# Fitting a minibinder to a bacterial SMP-30/Gluconolactonase/LRE-like domain

The surface covered by this binder consists mostly of β-strands, including an exposed strand near the start of the target chain, and the loops beside them. The target is a bacterial SMP-30/Gluconolactonase/LRE-like region domain-containing protein. All structures and outcomes here are model predictions, not experimental results.

Target sequence: MFDVYYNPSAGKATFKDISHNLGDQPVTGSAFNGHTGDIYAATDFGVSRLAKGSHKWVDAAPGMPSVAVYGITLSPQAHKLYAATHGRGAYVLKLP

Starting binder, 84 residues: QPPDYYPGNGIYYAQAPYRRLRSGRTRVEARSRVRGREYRVVAIADTDRAAMYAAMDRMLALLIANGFKPKGIRFQFRKLPPEQ

Computed backbone of the complex, before any changes:
Amino acid sequence: MFDVYYNPSAGKATFKDISHNLGDQPVTGSAFNGHTGDIYAATDFGVSRLAKGSHKWVDAAPGMPSVAVYGITLSPQAHKLYAATHGRGAYVLKLP
Amino acid sequence: QPPDYYPGNGIYYAQAPYRRLRSGRTRVEARSRVRGREYRVVAIADTDRAAMYAAMDRMLALLIANGFKPKGIRFQFRKLPPEQ
């Protein structure tokens, strides 16, 4: 998983590999919280969060079972993240 | 990508899943939501990196064509399973 800043005036893209402890597993959804700088990843085992400046993904949904997540939607103003799961409906996660 | 990002600072955000096709080429699909509207591009190239660069260029062109003036675009490229 890469976080890439494309600067068109410089004609350059700065690639940052943000996989860290996710490894090469598929990431089926992602979201960026522009207010905190946190990044969220949907995986086959739930939702993970990379805090701004961190090099380690942590479980964003510790009370949620390990299930595949198809999609995630942020509501930063409501401090919530919505996760659509495979077979377990939807979960609402609190944002820090 | 929420909220609908409008660039107070001129930086746009895009989510960009990519996968290996059966041909051995890579397909990138990039999506940016701006003011409640989604802008979508697709690029296919022989390598992941070439497909990513092509998708970035196409997204920039699409945003400019729709009246935006990006100072930069931040992409999250995420790998999907290969095409079967």

The binder's fourth strand pairs with the target's backbone at Phe2, Val4 and Tyr6, with its first helix and first strand lying against the target on either side. Each variant adds mutations to the best design so far, initially the starting binder, and is compared with it. Target residues are always labelled as such; all others are the binder's.

## p.Gln1Ile and p.Met56Trp

Does predicted binding rise after these mutations?

Result: No, it falls sharply. Position 1 makes no lasting contact either way. In the helix, Trp56 touches target Val4, Tyr6, Ala13 and Phe15, as methionine does. However, Tyr53 loses target Ala13, and both Asp57 and Phe75 lose target Tyr6. The bulky ring may crowd its neighbours.

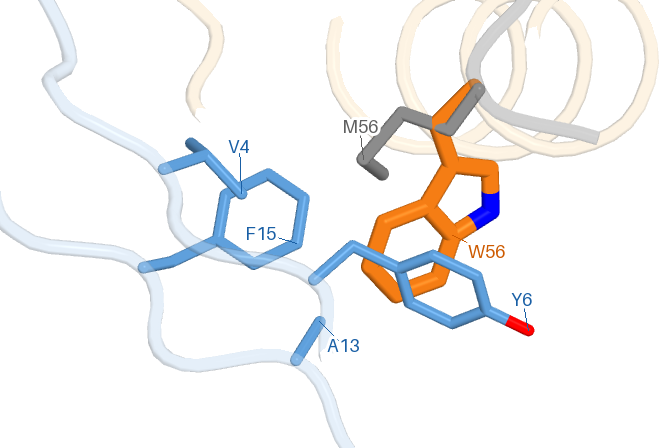
p.Met56Trp beside target Val4, Tyr6, Ala13 and Phe15, with the old side chain gray, the new one orange and target residues blue. Only one of the repeated predictions is pictured each time, with dashes for its possible hydrogen bonds; the text counts only contacts that most of the models share.

## p.Gln76Asn and p.Phe77His

Does this pair impair predicted binding?

Result: Yes, it is impaired. Position 76 only grazes the target before and after. His77 keeps the backbone hydrogen bond to target Phe2 and the packing on target Val4. The contacts explain little, though a polar ring may suit valine less well.

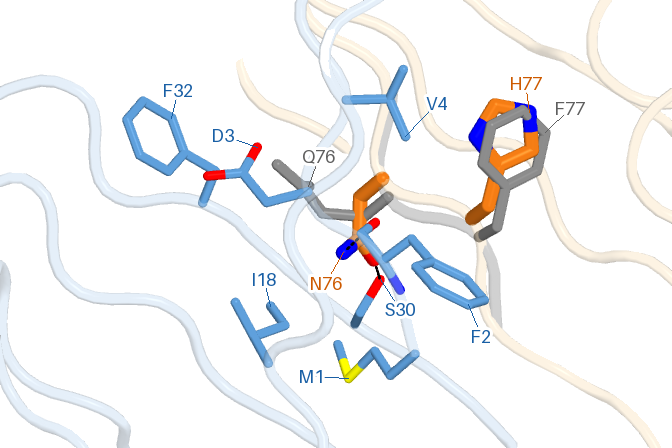
p.Gln76Asn and p.Phe77His with target residues including Phe2, Asp3, Val4 and Ser30.

## p.Asp57Asn and p.Phe75Lys

Would dropping this variant mean missing a better predicted binder?

Result: No, predicted binding declines. Asn57 retains the hydrogen bond to target Tyr6. Lys75 still pairs with the backbone of target Val4 but no longer packs on target Tyr6, and Met56 loses target Ala13 and Phe15. Despite new contacts from Tyr53 and Gln76, a charge here may unsettle the hydrophobic cluster.

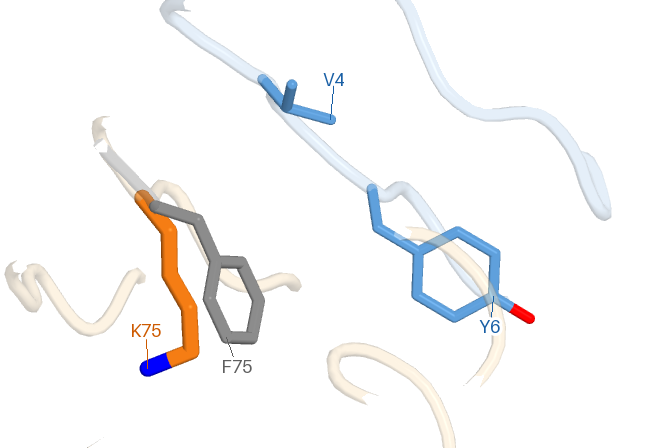
p.Phe75Lys beside target Val4 and Tyr6.

## p.Met52Arg and p.Pro81Asp

Is binding predicted to be tighter or looser?

Result: Much looser. Met52 packs on target Phe2 and Phe15, whereas Arg52 keeps only the latter. In the terminal loop, Asp81 gives up proline's contact with target Pro26. Arg49 also loses target Phe15, and Met56 loses target Val4. Both mutations put charge at nonpolar contacts, so either could be responsible.

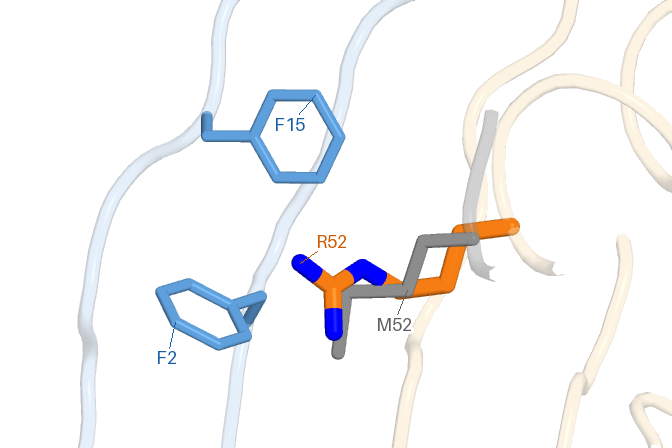
p.Met52Arg beside target Phe2 and Phe15.

## p.Gln15Arg and p.Pro81Leu

Are these mutations bad news for predicted binding?

Result: Yes, it suffers. Gln15, in the first strand, packs on and hydrogen-bonds to target Ser30, which the longer arginine merely brushes. Gln76 picks up a bond to that serine. Leu81 loses target Pro26, suggesting that hydrophobicity alone cannot replace proline's shape.

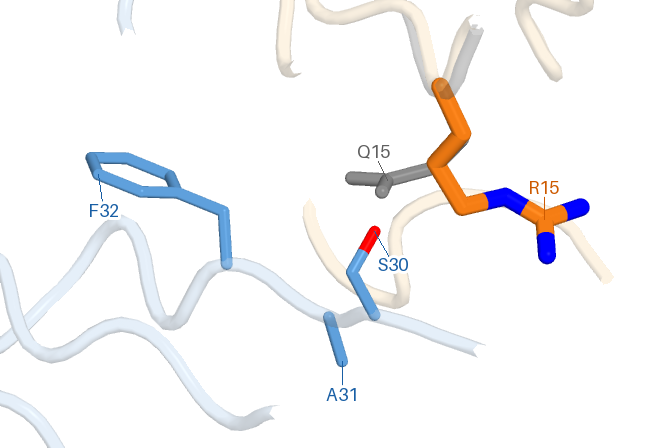
p.Gln15Arg beside target Ser30, Ala31 and Phe32.

## p.Gly72Glu and p.Arg74Tyr

What is the predicted verdict on this pair?

Result: Unfavourable, with weaker binding expected. Both new side chains pack on target Tyr5, and Glu72 hydrogen-bonds to it. Lost are Arg74's salt bridge to target Asp3 and packing on target Phe32, along with Ile11's contact with target Tyr5 and Met52's with target Phe2. These losses seem to outweigh the gains.

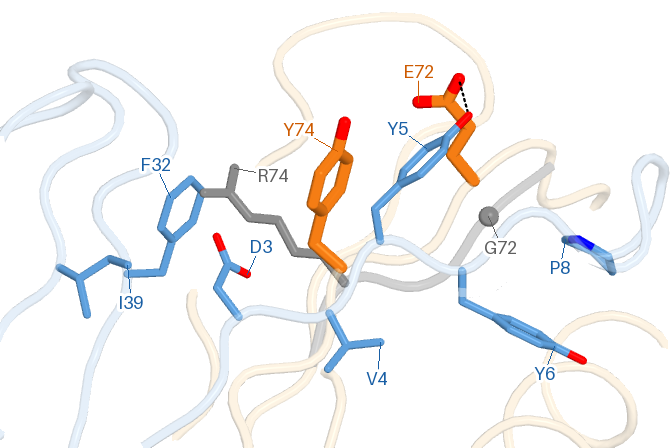
p.Gly72Glu and p.Arg74Tyr with target residues including Asp3, Tyr5 and Phe32.

## p.Arg74Glu and p.Pro81Asp

Determine whether predicted binding rises with these mutations.

Result: No, it drops steeply. The variant cannot be placed reliably on the target, so its contacts are unknown. Glutamate would face target Asp3 with a like charge, plausibly turning attraction into repulsion, while the proline that meets target Pro26 is also gone.

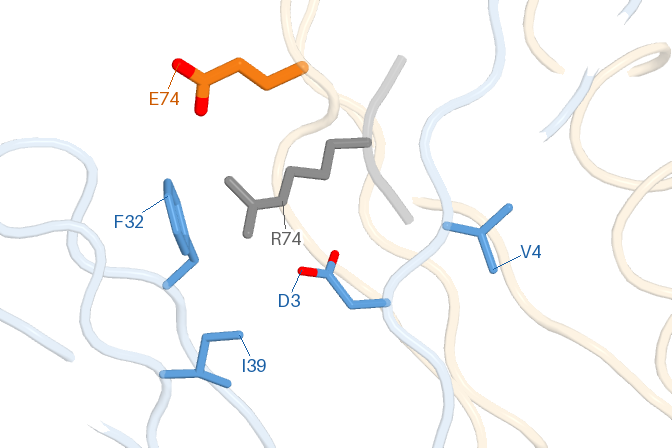
p.Arg74Glu, with the variant laid onto the earlier design's pose, near target Asp3, Val4, Phe32 and Ile39.

## p.Gln15Arg and p.Tyr53Ile

Do these mutations impair predicted binding?

Result: Yes, it weakens. Arg15 again misses the hydrogen bond to target Ser30. Tyr53 lies against target Ala13 and Phe15, while the smaller isoleucine only skims the phenylalanine. Either loss could matter.

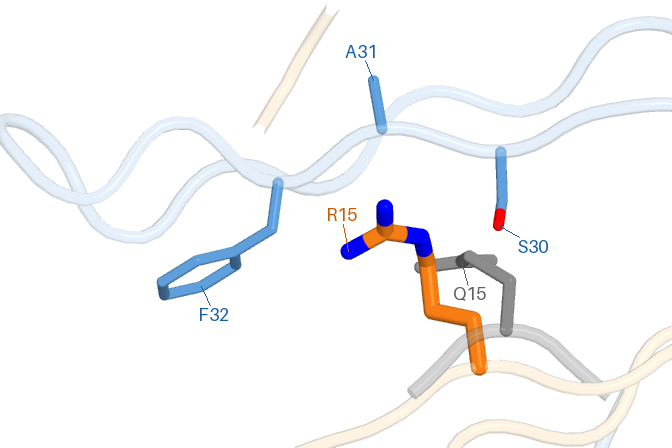
p.Gln15Arg with target Ser30, Ala31 and Phe32.

## p.Gln15Asp and p.Met56Trp

Would setting this variant aside mean overlooking a better predicted binder?

Result: No, binding is expected to decline. Asp15 keeps the hydrogen bond to target Ser30 but not the packing. Trp56 retains methionine's partners, yet Tyr53 again loses target Ala13, which fits the crowding idea. New contacts from binder Tyr6 to target His35 and Gln76 to target Asp3 do not compensate.

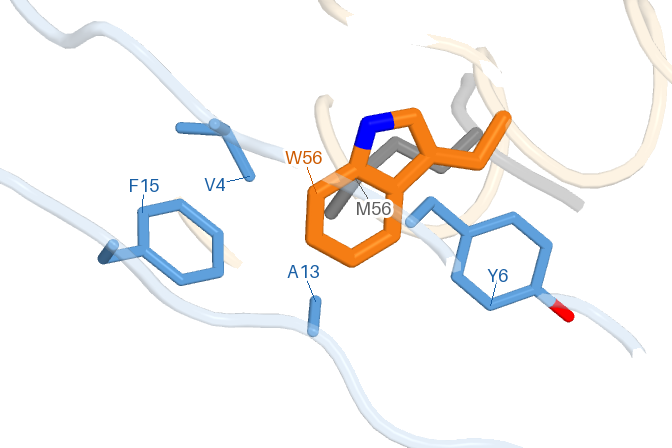
p.Met56Trp with target Val4, Tyr6, Ala13 and Phe15.

## p.Leu60Asn and p.Arg78Gln

Does the prediction point to tighter or looser binding?

Result: Tighter, and this variant becomes the best design so far. Gln78 still packs on target Val27 and Gly29, but trades arginine's hydrogen bonds to the backbone of target Val27 and Thr28 for one to target Ser30. Gln76 gains packing on target Ile39. In the helix, Asn60 keeps target Pro8, while both it and Asp57 lose target Tyr6. A shorter, neutral side chain may fit better at 78, but neither mutation is tested alone. Both carry forward.

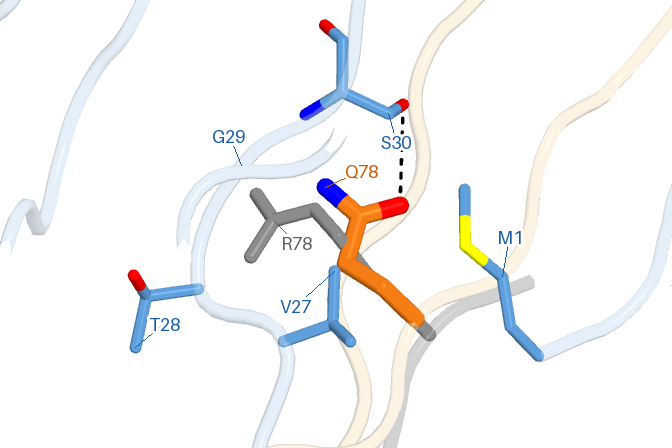
p.Arg78Gln near target Val27, Thr28, Gly29 and Ser30.

## p.Arg49Glu and p.Arg74Gln

Does this pair spell trouble for predicted binding?

Result: Yes, it suffers badly. Gln74 reduces the salt bridge with target Asp3 to a neutral hydrogen bond and packs on target Tyr5 instead of Phe32. In the helix, Glu49 makes only marginal contact with target Phe15, and Met56 loses that ring. Both arginines may be contributing.

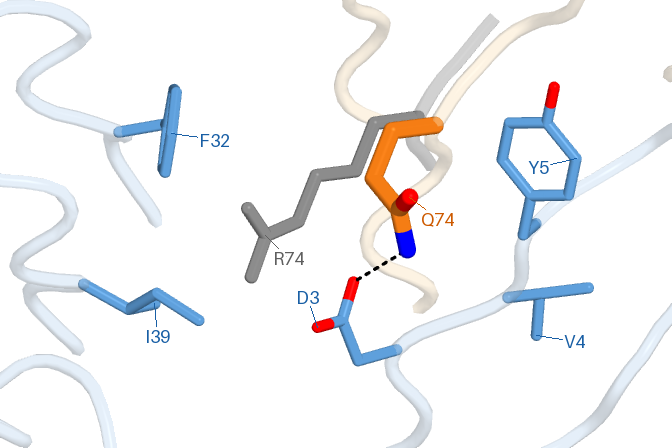
p.Arg74Gln near target Asp3, Tyr5 and Phe32.

## p.Arg49Lys and p.Pro70Arg

What verdict does the prediction give here?

Result: Unfavourable; modelled binding is weaker. Lys49 still packs on target Phe15, and loop position 70 only brushes target Pro8 either way. Asp57 and Asn60 even regain target Tyr6, so the contacts do not explain the decline.

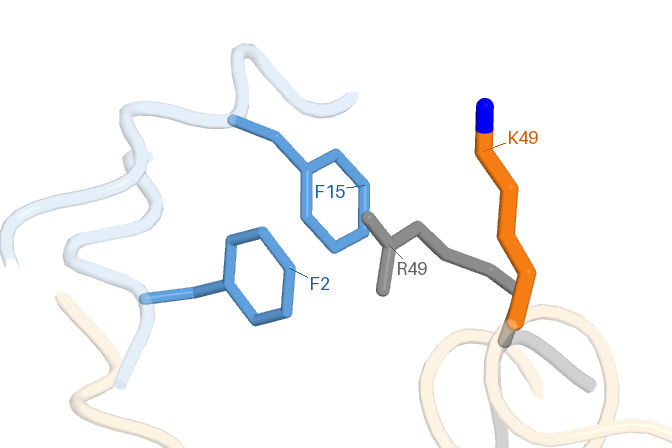
p.Arg49Lys beside target Phe2 and Phe15.

## p.Ile11Arg and p.Tyr13Lys

Does predicted binding rise with these first-strand mutations?

Result: No, it falls. Arg11 loses isoleucine's packing on target Tyr5. Tyr13, which by now hydrogen-bonds to target Ser30 and packs on target Ala31 and Phe32, becomes a lysine that scarcely meets the phenylalanine. Gln76 shifts from target Ile39 to target Asp3 and Ser30. Long, charged side chains seem poorly suited to this partly aromatic surface.

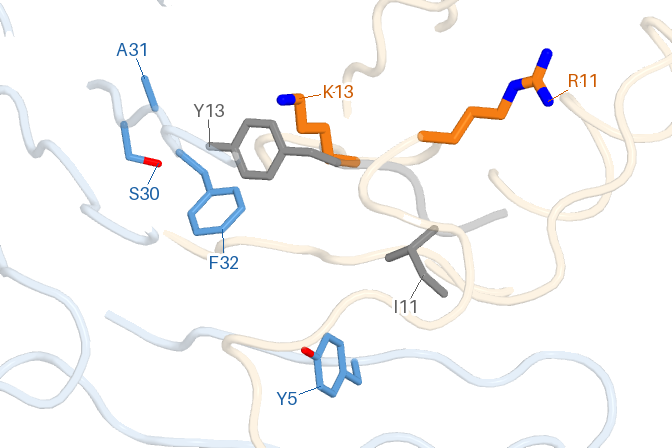
p.Ile11Arg and p.Tyr13Lys near target Tyr5, Ser30, Ala31 and Phe32.

## p.Gln1Ser and p.Phe75Met

Is predicted binding impaired by this pair?

Result: No, it is left about the same, and the best design so far stays. Position 1 still has no stable contact. Met75 keeps the backbone bond to target Val4 but loses target Tyr6, on which Ile73 now packs. Lys75 also loses that contact, so methionine's nonpolar character may be why it is tolerated.

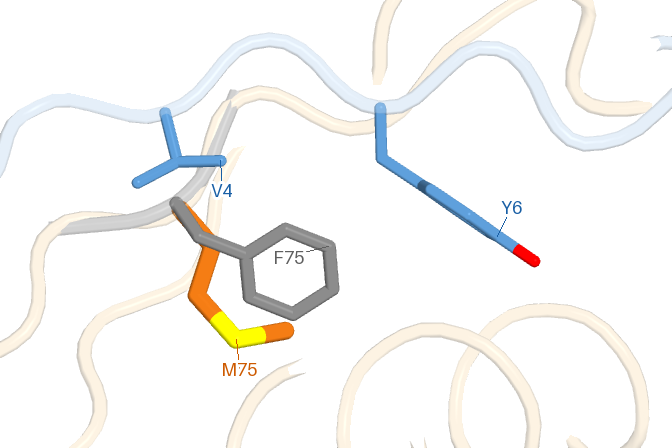
p.Phe75Met beside target Val4 and Tyr6.

## p.Tyr18Lys and p.Leu80Glu

Would discarding this variant mean missing a better predicted binder?

Result: No, modelled binding declines. Lys18 loses tyrosine's faint contact with target Phe2. Leu80 packs on target Thr28, whereas glutamate only grazes target Val27, and Met56 loses target Phe15. Nonpolar cover at this edge may be useful.

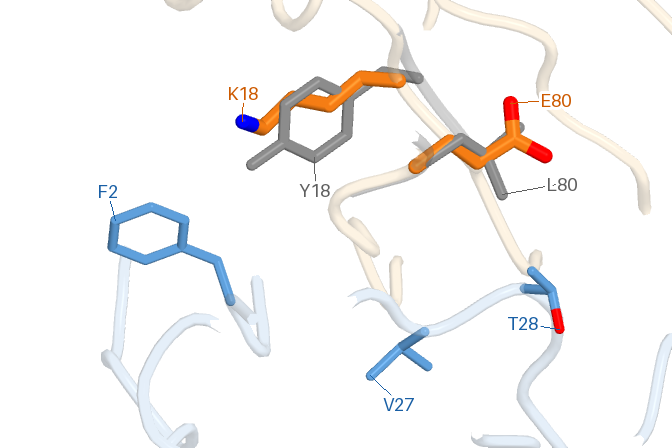
p.Tyr18Lys and p.Leu80Glu near target Phe2, Val27 and Thr28.

## p.Pro3Glu and p.Tyr13Val

Tighter or looser predicted binding after these mutations?

Result: Tighter, and both are kept. Glu3 gives up proline's contact with target Pro76. Val13 loses target Ser30 and Ala31 but, unlike lysine, still packs on target Phe32. Arg74 now packs on and hydrogen-bonds to target Tyr5, while Ile11 leaves it. The smaller valine may let Arg74 settle differently, although the gain cannot be assigned to either mutation.

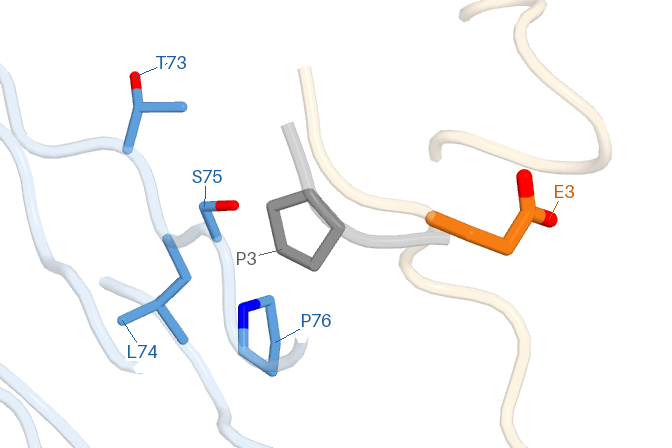
p.Pro3Glu near target Thr73, Leu74, Ser75 and Pro76.

## The final design

The best design overall carries p.Pro3Glu, p.Tyr13Val, p.Leu60Asn and p.Arg78Gln. It is predicted to bind far better than the starting binder, with a confidently modelled interface.

Final sequence: QPEDYYPGNGIYVAQAPYRRLRSGRTRVEARSRVRGREYRVVAIADTDRAAMYAAMDRMNALLIANGFKPKGIRFQFQKLPPEQ

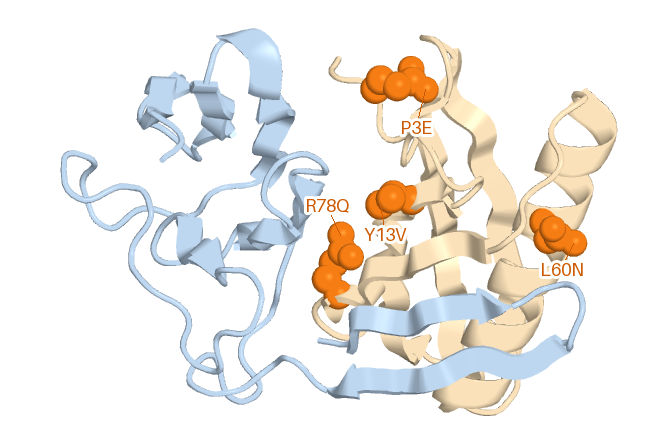
The final complex, with the target pale blue, the binder pale orange and side chains that differ from the start as orange spheres.

## What this target wants from a binder

Because mutations come in pairs, preferences at single positions are inferences. The predictions favour backbone pairing from Ile73, Phe75, Phe77 and Lys79 to target Tyr6, Val4, Phe2 and Val27, respectively. Along that strand, they favour arginine at 74 facing target Asp3, phenylalanine or methionine at 75, and phenylalanine at 77.

Over the hydrophobic patch around target Phe15, they favour Arg49, Tyr53 and flexible methionines at 52 and 56. Neutral glutamines at 15 and 78 suit target Ser30, and a small nonpolar residue at 13 suffices against target Phe32. At the edges, Asn60 is accepted beside target Pro8, and Leu80 and Pro81 cover target Thr28 and Pro26.

The predictions argue against replacing Arg74 or Pro81, putting tryptophan at 56, or introducing charge at 11, 13, 15, 52, 75 or 80. Additional contacts alone are a poor guide to predicted improvement.